In a patch of helix built mostly from alanine, leucine and isoleucine, one aspartate stands out: it carries a negative charge where most of its neighbors carry none. It belongs to a muconolactone isomerase domain-containing protein from Pseudomonadota, and the question throughout is what a nanobody should place against that patch.

Target sequence: MEFLVRLEFAFPDEETKNAIVAAERDAGNALQEQGVLLRIWRDPGQPANWTLWKAADATEFHTIFSGLPAFPYFRNVRIHPLASHPIDPGHQV

Starting nanobody: EVQLVESGGGLVQTGDSLRLSCAASGSNLKYAPMAWFRQAPGKQRELVARVFILGVAFYADFAKVRFTISRDTAKQTVYLQMSSLRPEDTAVYYCAVSYGGRDYWGQGTQVTVSS

The predicted pose of the binder on its target:
């Protein structure tokens, strides 16, 4: 299954932000190498990202997503599970 | 169901090293964050280290220099390598995993550091 996510960040202070962002970047790179984090974009003009994920089901996705270093600081999270479409079937699990 | 079994605790002297192990079973935990916590007598349980997905690690300030968390995904095992142990490291060490929106805990293993 694929999951499209939009989220914002809210850190309590600069020290926390610096420590967590470094760990989050490492986690994101590792997940990209495993084919789990497929795409990531900035949301232009906003402190927000869009991401595209691949997971077997919602439980696996939740385990991955809630395990991210920055998860406690995510805000306004929107998650859209996606179905296959005949025009683009190539991302199906 | 997820089950966690800690091992490797014991009595050691100041300056010694010790390696804790935690074997997890019951589910595929490849992406599950796993952690070590400790609780000294009369104190609240505190995070020592967490290994996030695919080996990314975070440490409490007191552990950053002396302790290393790692995992073997194939064996579903998490390790805590502790070096330069001090009497203040004396505690029960607990393994934990977050899976499917729930937290699971082991029974704990005692570490005692004598001067």

Numbering runs straight along each chain as shown, not by an antibody scheme. The aspartate is D26 of the target. Near it on the helices lie A19, I20, A23, A27 and L31, with H62, T63, I64 and G67 on another helical stretch and L68 and P69 in the loop that follows. Nobody has measured binding here: every structure and every ranking below is what a structure prediction model puts out. For the starting nanobody, the first incumbent, the model offers no placement it trusts, so its contacts can't be read.

Round 1 asks: what if two greasy side chains in the binder's CDR2 shrink? The changes are F52L, which swaps an aromatic ring for a smaller branched chain, and I53A, which leaves only a methyl group. What either old residue touches is unknown.

Prediction: the pair ranks lower than the incumbent, and its pose is no clearer. A likely reason is the loss of nonpolar surface, though no contacts are there to confirm it.

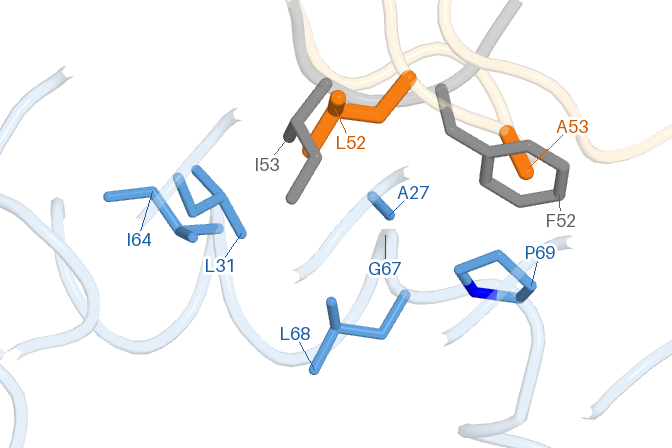
F52L and I53A, with the old side chains in gray, the new ones in orange and target residues A27, L31, I64, G67, L68 and P69 in blue. Dashes in these pictures mark polar contacts in a single prediction; some don't hold up in repeat predictions, and the text doesn't count them.

Round 2 asks: does CDR2 tolerate a charge? I53E puts an acid in place of a greasy chain, L54I moves a branch point, and G101Q gives CDR3 a long polar side chain where it had none. The incumbent's contacts at all three positions remain unresolved.

Prediction: this one also ranks lower, again without a trustworthy pose. Exchanging a greasy chain for a charged one at 53 may cost nonpolar contact, but the three changes can't be separated.

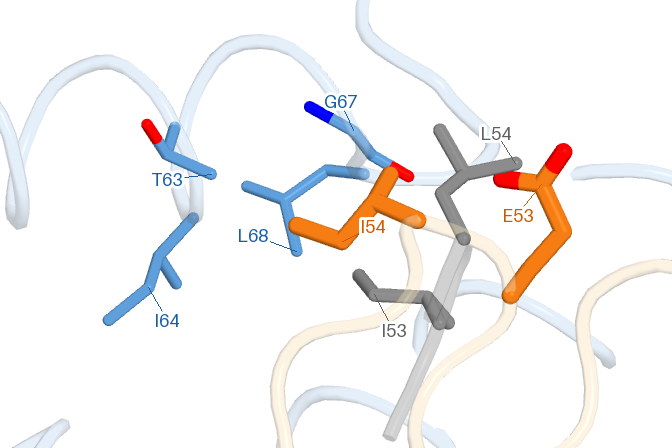
I53E and L54I near target residues T63, I64, G67 and L68, with the old binder laid onto the new pose.

Round 3 asks: is a gentler change at 53 any different? I53L keeps the side chain greasy and about the same size, while G100N adds a polar side chain to CDR3. Neither old residue has a readable contact.

Prediction: the incumbent stays, because the variant ranks lower. With no reliable pose before or after, nothing shows which change matters.

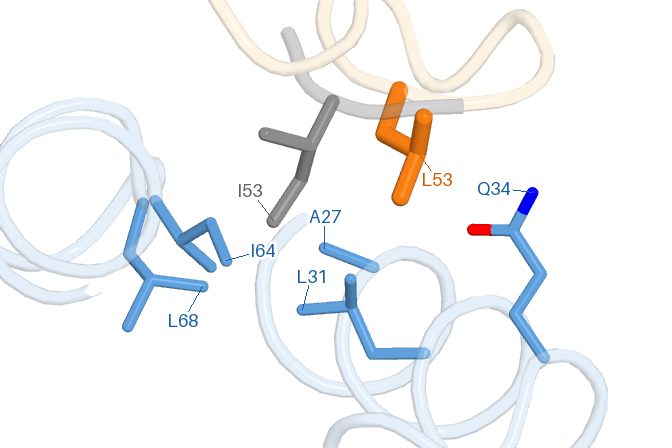
I53L near target residues A27, L31, Q34, I64 and L68.

Round 4 asks: what if CDR1 gives up a positive charge and CDR3 gives up a ring? K30N does the first, Y99I the second, and G101A adds a methyl group next door but one. The old contacts are still unknown.

Prediction: the trio ranks lower. Lost charge and lost aromaticity are both candidates, and the model's uncertain pose favors neither.

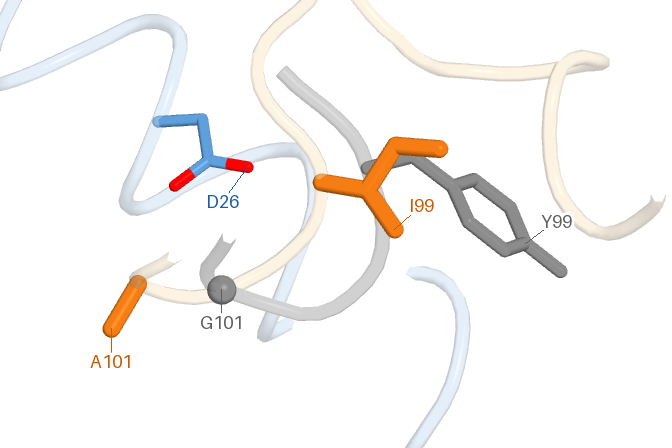
Y99I and G101A near target residue D26, with the old binder laid onto the new pose.

Round 5 asks: would more positive charge help near a patch that holds an acid? P33R in CDR1 and L54K in CDR2 each add a basic side chain, and A32P puts a stiff proline beside the first. None of the three old residues has a known partner.

Prediction: the variant ranks lower, and still no dependable pose appears. Opposite charges attract, but here that general rule earns nothing visible, and the contacts can't say why.

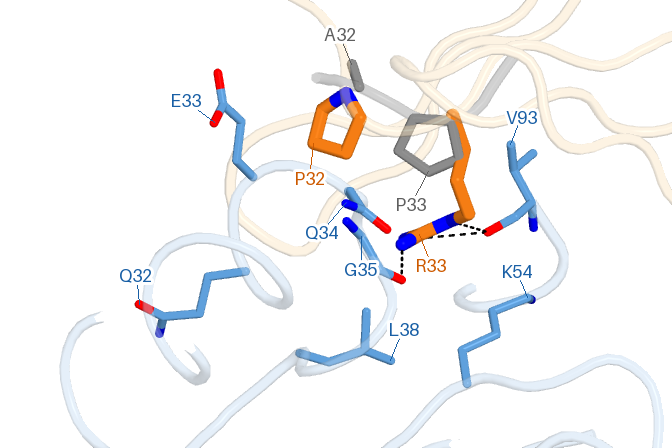
A32P and P33R near target residues Q32, E33, Q34, G35, L38, K54 and V93, with the old binder laid onto the new pose.

Round 6 asks: what if one CDR2 ring goes and another gains a hydroxyl? F52L returns, now with F58Y at the far end of the loop and S98G in CDR3, which removes a small polar side chain. The incumbent's contacts are no better known than before.

Prediction: it ranks lower. The missing ring at 52 may contribute, as it may have in Round 1, but both rounds carry other changes.

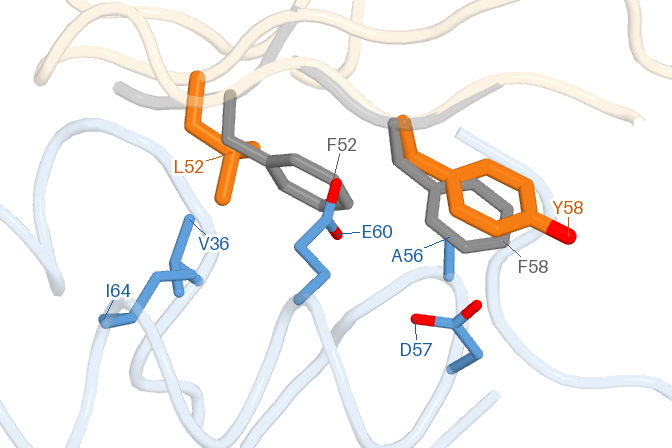
F52L and F58Y near target residues V36, A56, D57, E60 and I64, with the old binder laid onto the new pose.

Round 7 asks: can bulk in CDR1 make up for a trim in CDR2? P33F brings in a large ring, V56A cuts a side chain back to a methyl, and S98D gives CDR3 a negative charge. All three start from positions without readable contacts.

Prediction: the incumbent survives again, and the variant ranks lower. Size, charge and greasiness all shift at once, so the result has no clear cause.

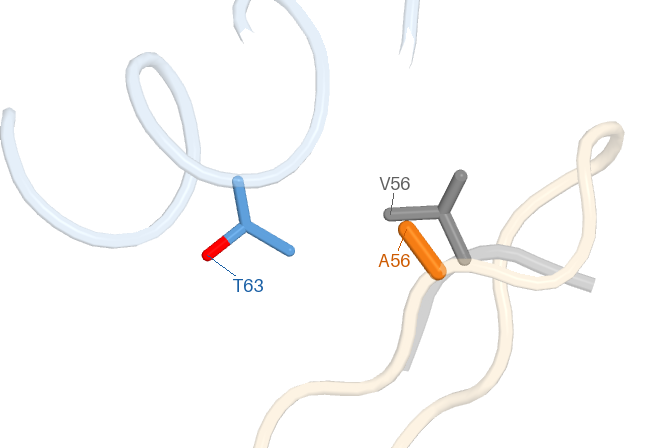
V56A near target residue T63, with the old binder laid onto the new pose.

Round 8 asks: what if the ring moves one place along CDR2? F52V removes it from 52, I53Y installs one at 53 with a hydroxyl attached, and L54M swaps one greasy chain for a more flexible one. The old partners remain unseen.

Prediction: moving the ring ranks lower. Position 52 has now lost its aromatic side chain in three lower-ranking variants, which hints that a ring matters there without proving it.

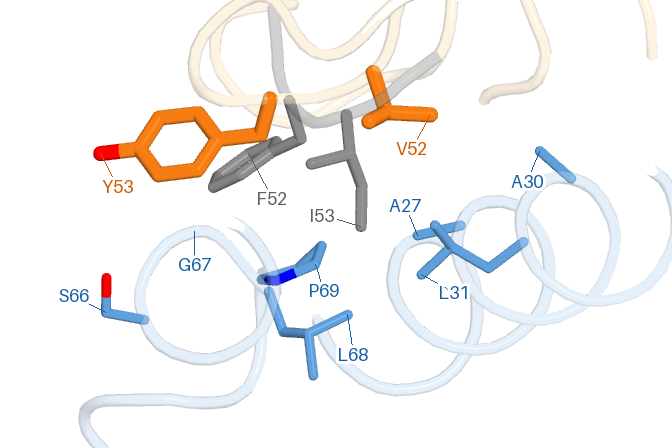
F52V and I53Y near target residues A27, A30, L31, S66, G67, L68 and P69.

Round 9 asks: what if the tip of CDR2 becomes small and polar? L54S and V56T each replace a greasy side chain with one that carries a hydroxyl. Before the change, neither residue has a contact the model can vouch for.

Prediction: the pair ranks higher and becomes the incumbent, and now the model settles on a pose. In it, S54 rests against D26, while T56 lies on A23 and hydrogen-bonds to D26. Polar hydroxyls probably suit the acid better than greasy chains do, though the two changes share the credit.

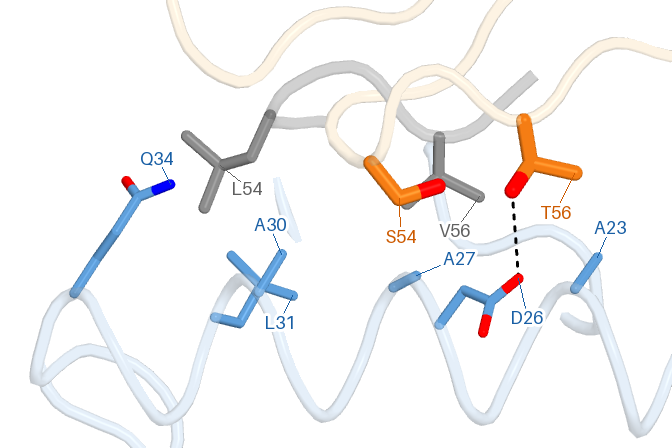
L54S and V56T near target residues A23, D26, A27, A30, L31 and Q34.

Round 10 asks: how much does CDR1 matter, now that its contacts can be seen? In the incumbent, Y31 lies against L31, V36 and I64 of the target, K30 only just reaches Q34, and G100 in CDR3 only grazes H62 and T63. The changes are Y31V, K30S and G100Q.

Prediction: the variant ranks far lower, and the confident pose is gone. Valine has neither the ring nor the hydroxyl of Y31, a plausible cause, but the other two changes may share the blame.

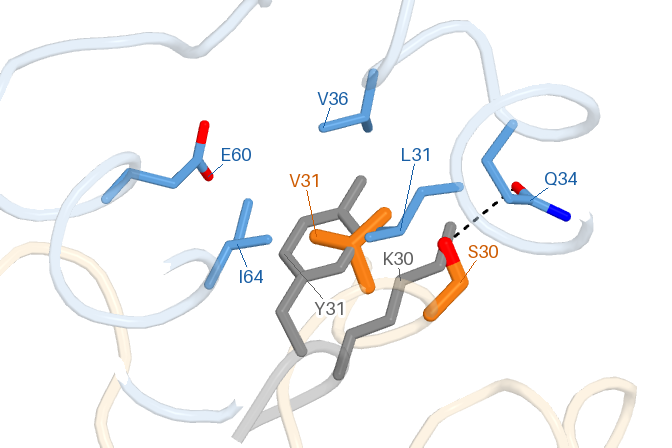
K30S and Y31V near target residues L31, Q34, V36, E60 and I64.

Round 11 asks: can polar or charged groups replace two rings? Y31N removes the ring that meets L31, V36 and I64. F52R puts a positive charge where F52 sits on P69, and F58L trades a ring lying over I20 and A23 for a smaller greasy chain.

Prediction: it ranks far lower, and none of those contacts can be placed any longer. Three aromatic side chains disappear together, which probably strips away much nonpolar surface; how much each one costs is unknown.

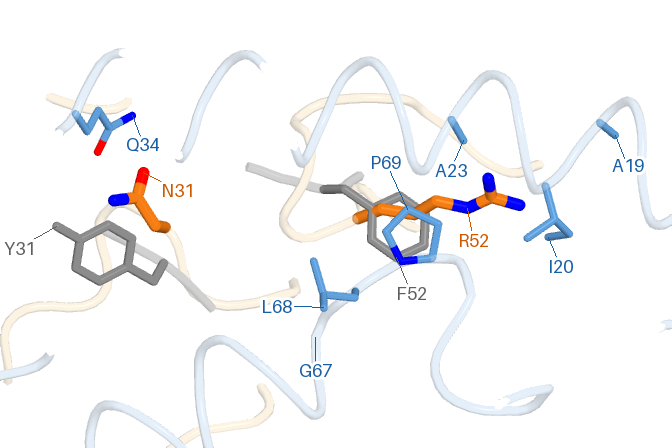
Y31N and F52R near target residues A19, I20, A23, Q34, G67, L68 and P69, with the variant laid onto the earlier design's pose.

Round 12 asks: will a bigger ring do at 31? Y31W keeps the aromatic character but drops the hydroxyl. Alongside it, T56P replaces the threonine that touches A23 and hydrogen-bonds to D26, and F58M replaces the ring over I20 and A23 with a flexible chain.

Prediction: far lower in rank, with no pose to rely on. Proline's side chain can't make the hydrogen bond that T56 makes, so that loss is a reasonable suspect, alongside the changes at 31 and 58.

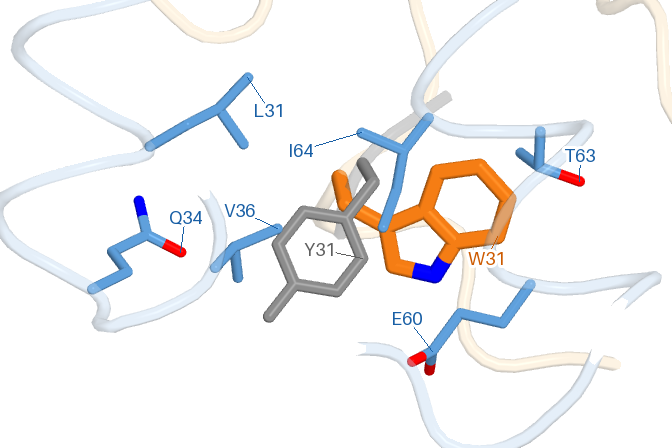
Y31W near target residues L31, Q34, V36, E60, T63 and I64, with the variant laid onto the earlier design's pose.

Round 13 asks: does the same tryptophan fare differently if T56 stays? Y31W is now joined by F52L, which removes the ring on P69, and S54V, which puts a greasy side chain where serine meets D26.

Prediction: this also ranks far lower, and the pose is lost. Valine offers D26 no polar group, which may hurt, but Y31W and F52L are equally open to suspicion.

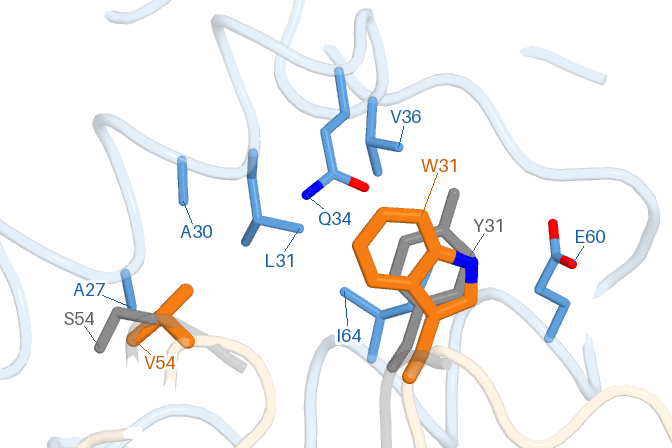
Y31W and S54V near target residues A27, A30, L31, Q34, V36, E60 and I64.

Round 14 asks: what if the ring at 52 stays but gains a hydroxyl? F52Y does that over P69. F58I replaces the ring on I20 and A23 with a branched chain, and G100L gives CDR3 a greasy side chain beside H62 and T63, which glycine only grazes.

Prediction: the trio ranks higher and replaces the incumbent. Y52 keeps P69 and adds A23, and L100 now rests firmly on H62 and T63. I58 holds no steady contact, so the gain probably comes from the added contact at 52 and 100, not from 58.

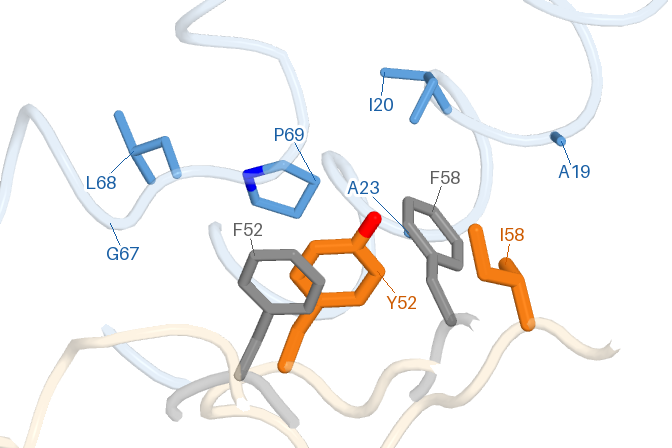
F52Y and F58I near target residues A19, I20, A23, G67, L68 and P69.

Round 15 asks: what does a ring do at 53, where the incumbent's I53 touches only A27? I53F supplies one. I58L reshapes the side chain that has no steady partner, and N28D adds a negative charge in CDR1, where N28 touches nothing lasting.

Prediction: the variant ranks far higher and is the new incumbent. F53 covers A27, L31, G67 and L68, and L58 settles on A19, while D28 still has no steady contact. Elsewhere, Y31 gains a hydrogen bond to Q34 but leaves L31, S54 adds A27, and Y99 lets go of T63. The larger nonpolar ring at 53 is the likeliest main cause, though it is not isolated.

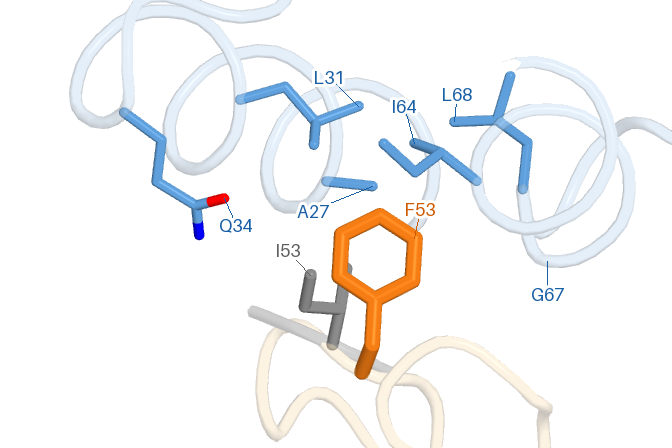
I53F near target residues A27, L31, Q34, I64, G67 and L68.

Round 16 asks: can polar groups take over at 52 and 100? Y52N removes the ring on A23 and P69, L100R puts a positive charge where leucine meets H62 and T63, and L58V shortens the chain on A19.

Prediction: it ranks far lower, and the confident pose disappears. All three changes give up nonpolar surface, the probable common thread, but their separate costs stay hidden.

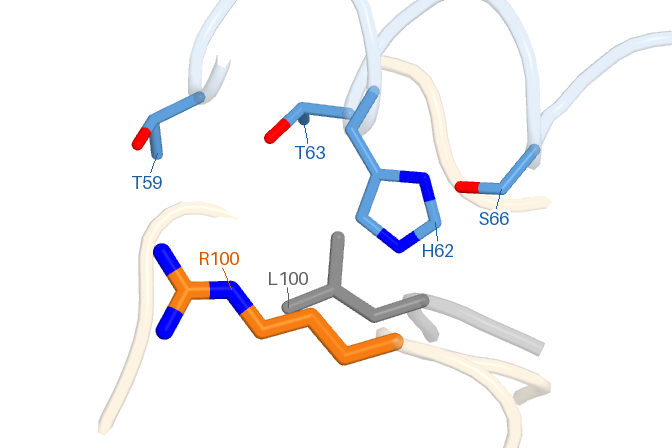
L100R near target residues T59, H62, T63 and S66, with the variant laid onto the earlier design's pose.

The best design overall is therefore the Round 15 variant, which ranks far higher than the starting nanobody and has a confident predicted interface. It carries N28D, F52Y, I53F, L54S, V56T, F58L and G100L.

Final nanobody: EVQLVESGGGLVQTGDSLRLSCAASGSDLKYAPMAWFRQAPGKQRELVARVYFSGTALYADFAKVRFTISRDTAKQTVYLQMSSLRPEDTAVYYCAVSYLGRDYWGQGTQVTVSS

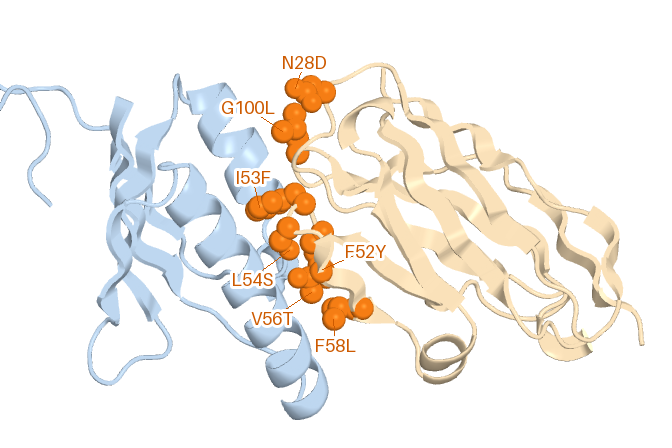
The whole final complex, with the target in pale blue, the binder in pale orange and the side chains that differ from the start as orange spheres.

What does this target want from a binder? The predictions favor a CDR2 that carries most of the interface. At 52 they favor an aromatic side chain: tyrosine lies on A23 and P69, and every round that put leucine, valine, arginine or asparagine there ranks lower. At 53 they favor phenylalanine, broad and nonpolar, over A27, L31, G67 and L68. Alanine, glutamate, leucine and tyrosine all came in lower-ranking rounds, but those were tested before any pose was clear.

Around D26, they favor small hydroxyl side chains: serine at 54 and threonine at 56. Greasy replacements at 54, lysine at 54, and alanine or proline at 56 all sit in lower-ranking variants. Position 58 is less certain. Leucine reaches A19 in the final design, yet it also appears in a far lower-ranking round with other changes.

In CDR1, Y31 is best kept, since valine, asparagine and tryptophan all accompany large drops. It meets T63 and I64 and hydrogen-bonds to Q34, while P33 rests on G67. In CDR3, leucine at 100 suits H62 and T63 better than the asparagine, glutamine or arginine tried there. One flaw remains: the binder's D61 sits near the target's E15, and like charges repel, so further negative charge there is best avoided. Because nearly every round mixed several changes, these preferences are leads to test one at a time.